# Editing a nanobody against a bacterial DUF4258 domain-containing protein

Target sequence: MRHILDAVRRAASTKLLFLPHAIRQMARPATMISAREVERAVAEGQIIEDYPEDVRGPSCLMLGSGEGRPIHVVCSPKDEYLAIITAYVPDPSQWSPDFRRRVP

Starting nanobody (VHH): QVQLQESGGGLVQPGGSLRLSCAASGFTDSDSEDSWVRQAPGEGREWVSDIDWDGRYTYYADSVKGRFTIARDNVKNTLYLLMDSLKSDDTAVYYCARTVFDERTQEISNYWGQGTQVTVSS

The site on the target comprised a helical stretch (P20, H21, R24, Q25) with nearby R28, the E53–G57 loop, strand residues including V74, I85 and Y88, and loop residues from V89 to R102. Numbering is sequential along each chain and follows no antibody scheme.

All structures and outcomes were computed, and none was confirmed by experiment. Each mutant was compared with the parent sequence, the best design at that point.

## Q106V

With Q106V, binding would probably be severely compromised. In CDR3, Q106 had lain against target Y88, P90 and D91, hydrogen bonding to W95 and the backbone of V89 and D91. Valine lacks glutamine's reach and amide, a likely cause, although the mutant could not be placed reliably on the target.

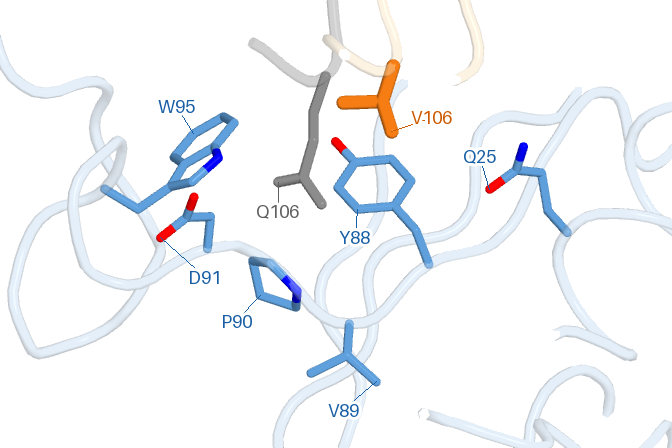
Q106V, with the old side chain in gray, the new in orange and target residues, including Y88, P90, D91 and W95, in blue. Throughout, dashed lines are the polar contacts of just the one model drawn; the text follows the consensus of the predictions, so the two can differ.

## D52I

With D52I in place, the binder was predicted to bind far worse. D52 in CDR2 had rested against target P20. Isoleucine removed a charge and added branched bulk, but no dependable binding arrangement emerged to show which mattered.

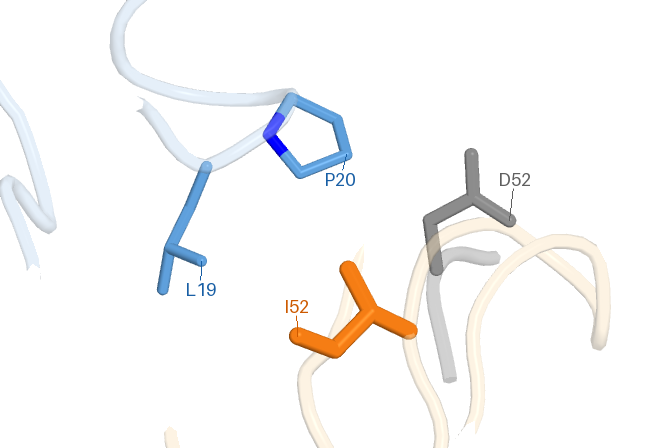
D52I beside target L19 and P20.

## E103Y

After E103Y, the binder showed a large loss in predicted affinity. This CDR3 position traded its salt bridge to target R28 for packing against H21, Q25 and R28 and a hydrogen bond to Q25. Binder Y59 also lost touch with target L19. The ring's contacts apparently could not replace an acid.

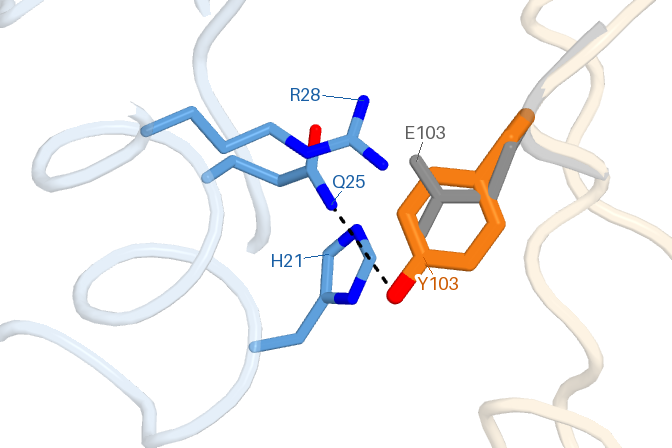
E103Y among target H21, Q25 and R28.

## S35D+Y57R+T105V

For predicted binding, S35D+Y57R+T105V was detrimental. D35 in CDR1 gained a salt bridge to target R56, R57 in CDR2 kept target P20 and reached I23, and V105 in CDR3 made a backbone hydrogen bond to target R102. These gains did not explain the decline, and no single edit could be blamed.

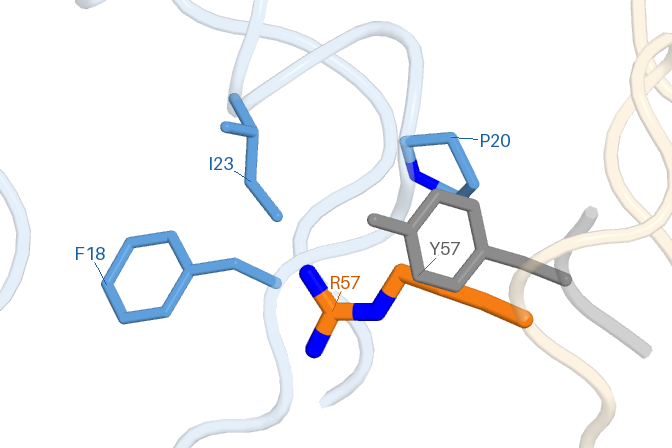
Y57R near target F18, P20 and I23.

## E103R

E103R was expected to leave the binder less able to bind. Arginine still touched target R28, but two positive charges now sat where a salt bridge had been, so repulsion was the likely cost.

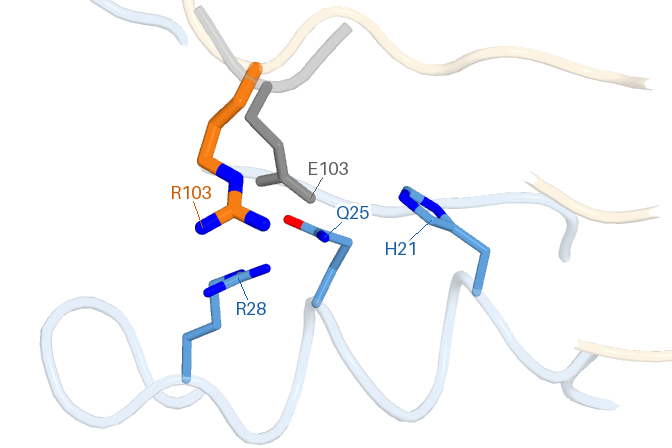
E103R with target H21, Q25 and R28.

## T105R

T105R increased computed affinity and entered the parent sequence. Both side chains only grazed target Q94 and R102 from CDR3, so the contacts left the gain unexplained.

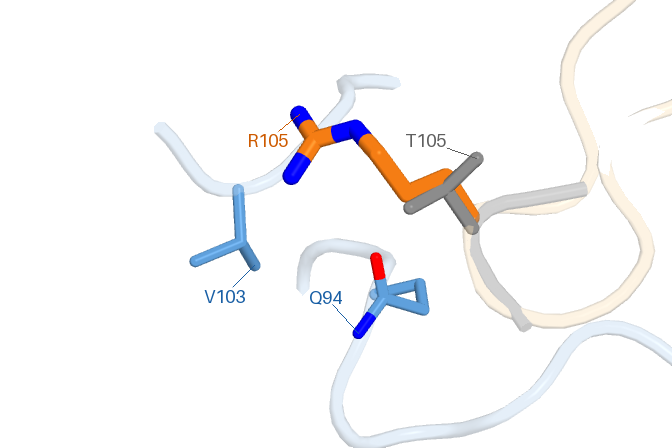
T105R near target Q94 and V103.

## W53K

With W53K, binding was predicted to improve, and the edit was kept. Neither residue at this CDR2 position held a lasting contact with the target. Lysine generally suits solvent better than tryptophan does, but any benefit here was presumably indirect.

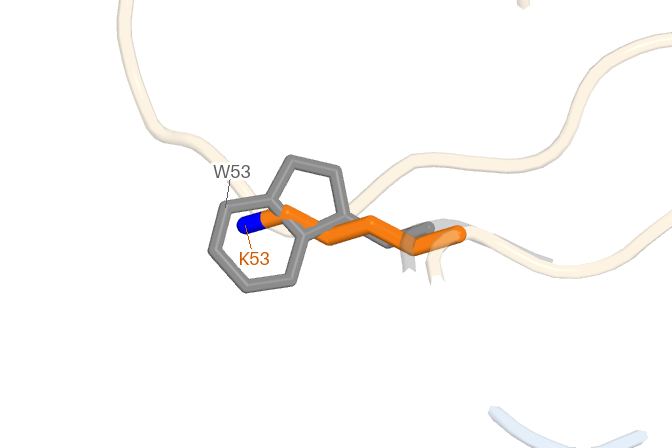
W53K, with no target residue close enough to be drawn.

## D52I+E103K

With D52I+E103K in place, modelled binding was far worse. I52 still met target P20, while K103 replaced a hydrogen bond to target Q25 and a salt bridge to R28 with a like-charge pairing at R28. Binder D31, D50 and Y59 lost packing against target H21, R56 and L17, respectively. Both edits may have contributed, since D52I and a positive charge at 103 had each fared poorly alone.

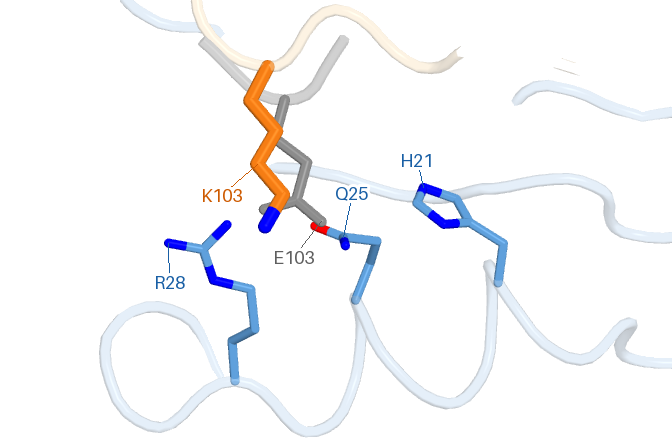
E103K beside target H21, Q25 and R28.

## F101L+E107M

After F101L+E107M, both in CDR3, predicted affinity fell sharply. F101 had spanned target H21 and I85, whereas leucine reached only H21, and binder E33 lost its hydrogen bond to the H21 backbone. Position 107 still only brushed target R102. Loss of the ring seemed the likelier cause, though it was not isolated.

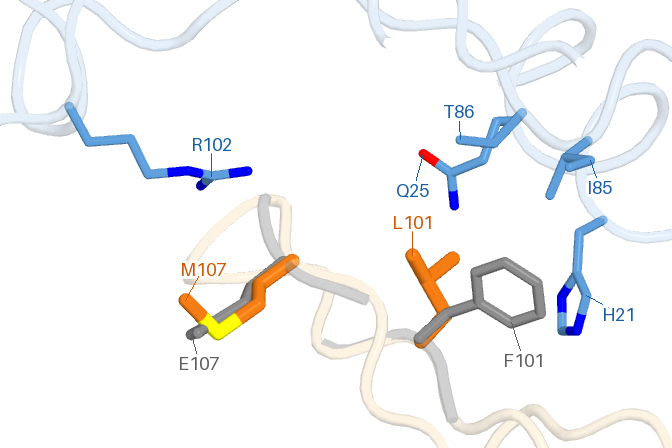
F101L+E107M with target H21, I85, T86 and R102.

## Y57W+A97D

As far as modelled binding went, Y57W+A97D was strongly detrimental. W57 kept the contact with target P20, and D97 in CDR3 stayed against target V55. However, binder N110 lost its hold on target D54 and V55, and binder D50 its packing against R56, despite new packing by binder E33 and S35. Placing a charge against hydrophobic V55 was plausibly costly, although the larger ring may also have mattered.

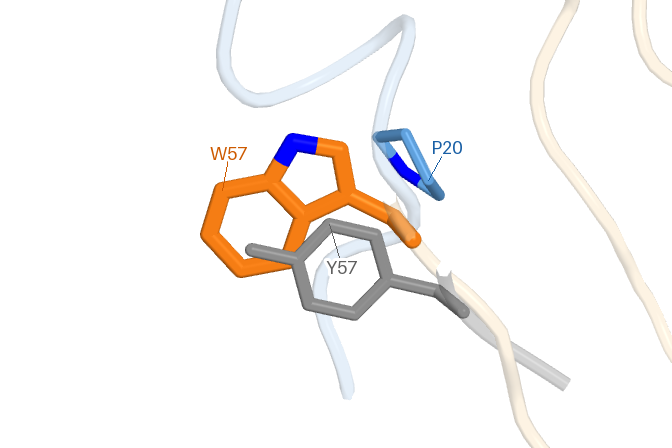
Y57W against target P20.

## E103D+S109T

E103D+S109T was predicted to leave the binder better able to bind, and both edits were carried forward. The shorter D103 gave up the salt bridge to target R28, kept the hydrogen bond to Q25 and added one to H21. Position 109, also in CDR3, had no stable contact before or after. Credit could not be divided, but the salt bridge itself appeared dispensable.

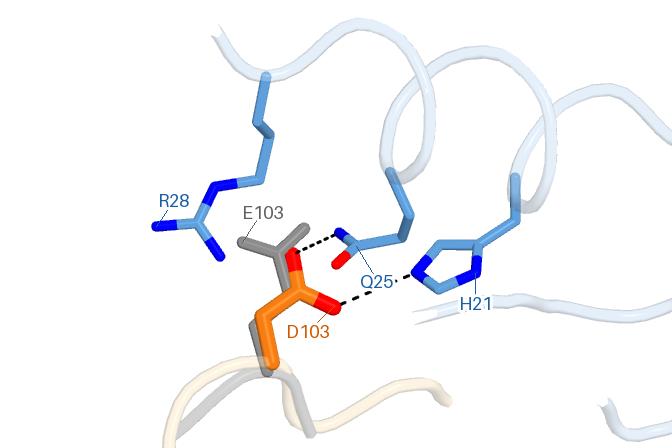
E103D among target H21, Q25 and R28.

## E107P

E107P greatly decreased computed affinity relative to the parent sequence. Glutamate had only skimmed target R102. Proline met target Y88, and binder D31 gained a hydrogen bond to target H21, but binder Q106 lost its packing against P90 and its bond to the V89 backbone. Proline's constrained backbone may have pulled its neighbor out of position.

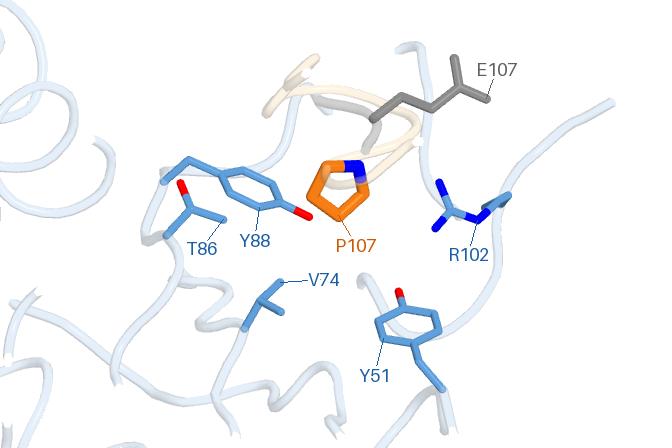
E107P near target V74, T86, Y88 and R102.

## S32Y+E33Y+E107K

With S32Y+E33Y+E107K, binding was expected to improve, and all three edits joined the parent sequence. In CDR1, position 32 still had no consistent contact, while position 33 gave up a salt bridge to target R56 and a bond to the H21 backbone for glancing contacts with L19, R56 and I85. K107 stayed at the fringe of target R102. Binder D31 gained a hydrogen bond to H21, but binder R45 lost its salt bridge to target E53, and binder D52 its contact with P20. These changes did not account for the gain.

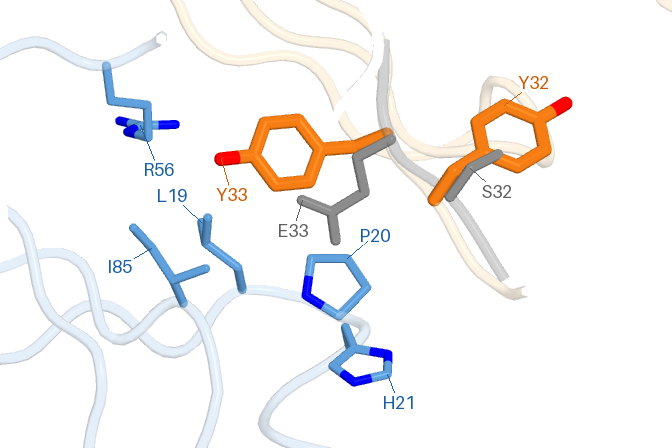
S32Y+E33Y with target L19, P20, H21, R56 and I85.

## Y33Q+F101K

With Y33Q+F101K in place, the binder was modelled to bind far worse. Position 33 remained marginal. F101 had by now covered target H21, I85 and T86, but lysine retained only H21. Binder D103 also lost its bond to H21, and binder W47 its contact with target K78. A flexible, charged chain was probably a poor substitute for the ring, though Y33Q could have contributed.

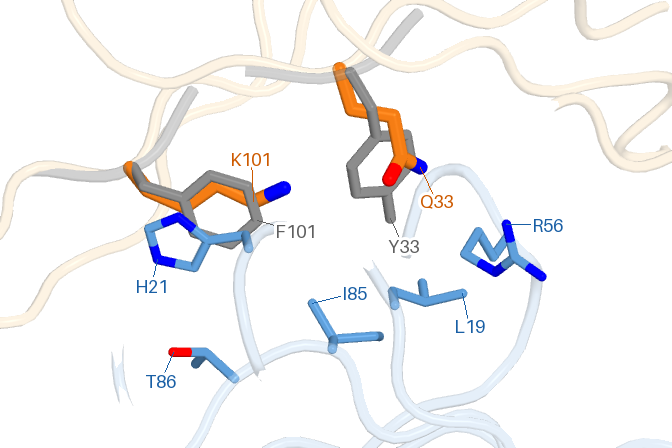
Y33Q+F101K beside target L19, H21, R56, I85 and T86.

## D103P

After D103P, the binder showed a loss in predicted affinity. Proline has no polar side-chain group, and the hydrogen bonds to target H21 and Q25 disappeared. Binder Y33 picked up contacts with target P20 and H21, apparently too little to compensate.

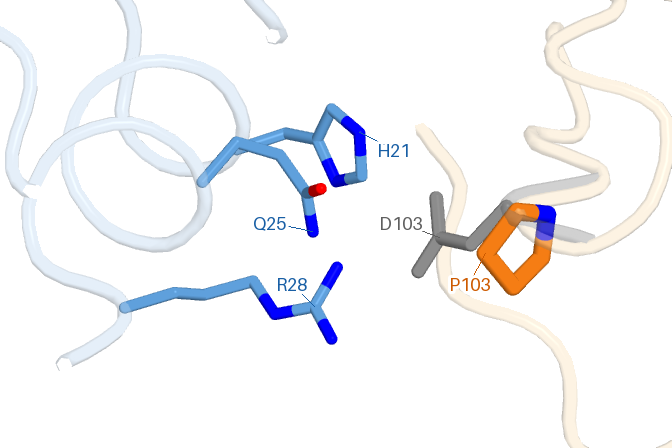
D103P near target H21, Q25 and R28.

## Y57F+F101N+K107T

For computed binding, Y57F+F101N+K107T was highly detrimental. F57 preserved the contact with target P20, and T107 remained peripheral to target R102. N101 kept target H21 but lost I85 and T86, while binder D103 again lost its bond to H21 and binder W47 its contact with K78. The recurring pattern pointed to position 101 without isolating it.

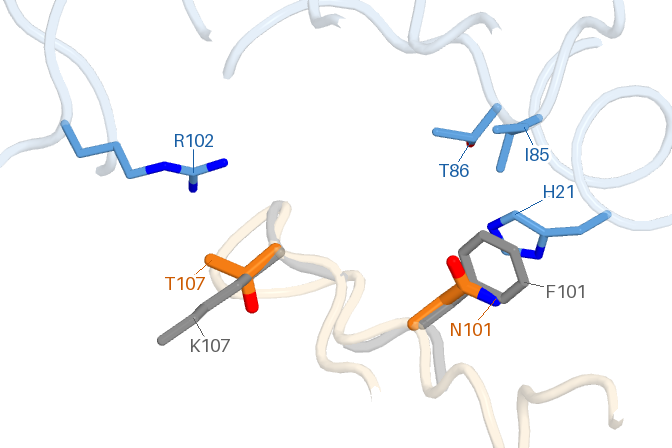
F101N+K107T with target H21, I85, T86 and R102.

## Y57K+K107R

Y57K+K107R was expected to leave the binder about as able to bind, and the parent sequence was retained. K57 lay against target P20 as tyrosine had, and binder D52 regained contact there. R107 packed against target R102 but brought like charges together, effects that may have offset each other.

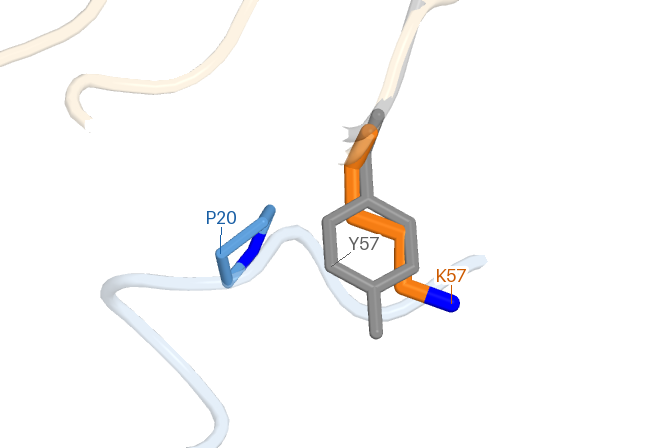
Y57K against target P20.

## Y33L+F101Q+Q106E

Y33L+F101Q+Q106E steeply decreased predicted affinity. L33 hardly engaged the target. Q101 hydrogen bonded to target H21 and T86 but lost I85. E106 kept much of glutamine's network but lost the bond to the target V89 backbone, consistent with removal of the amide donor. Binder V37, W47 and Y59 lost packing against target V55, K78 and L17, respectively. Added contacts with target Y88 and R102 apparently did not compensate, and the edits' separate effects remained unknown.

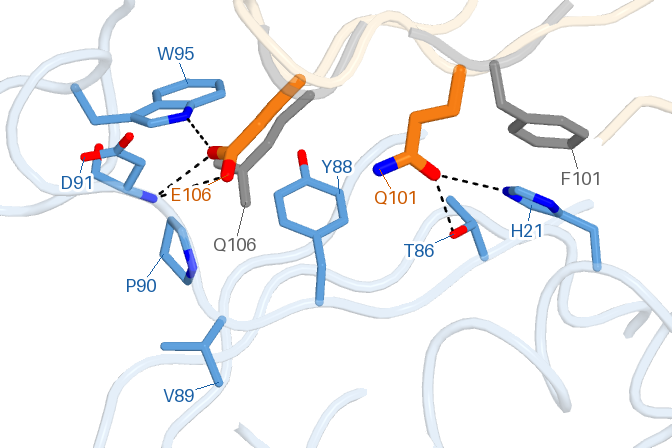
F101Q+Q106E with target H21, T86, Y88, V89, D91 and W95.

## Final design and what the target wants

The best design carried S32Y+E33Y+W53K+E103D+T105R+E107K+S109T and was predicted to bind far better than the start.

Final sequence: QVQLQESGGGLVQPGGSLRLSCAASGFTDSDYYDSWVRQAPGEGREWVSDIDKDGRYTYYADSVKGRFTIARDNVKNTLYLLMDSLKSDDTAVYYCARTVFDDRRQKITNYWGQGTQVTVSS

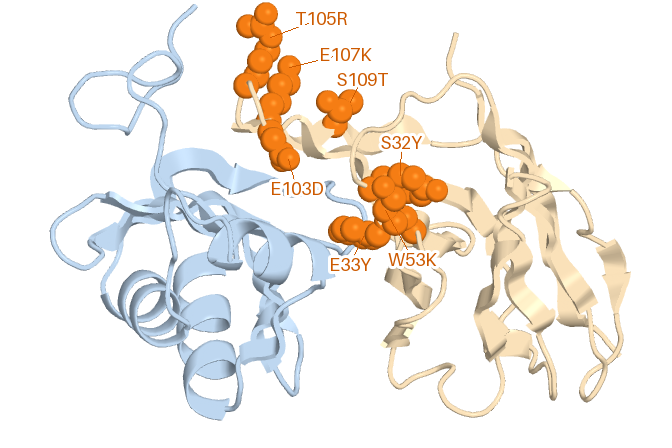
The final complex, with the target in pale blue, the binder in pale orange and side chains that differ from the start as orange spheres.

The predictions favored a CDR3 with glutamine at 106 to hydrogen bond with the target's V89–W95 loop, phenylalanine at 101 across target H21, I85 and T86, and an acid at 103, where aspartate bonded to target H21 and Q25. The case for F101 rested on combined edits only.

Around these, the favored design kept binder V37, A97, N110 and W112 against target V55, and I108 against target V74. Binder acids D31 and D50 paired with target R24 and R56, and binder Y57 and Y59 covered target P20, although 57 appeared to tolerate lysine. Several gains came from edits with little direct contact and no clear mechanism.

The predictions disfavored valine at 106, isoleucine at 52, proline at 107, and tyrosine, proline or a positive charge at 103. They also went against every combination that removed the F101 ring, and the one that put an acid at 97 beside target V55.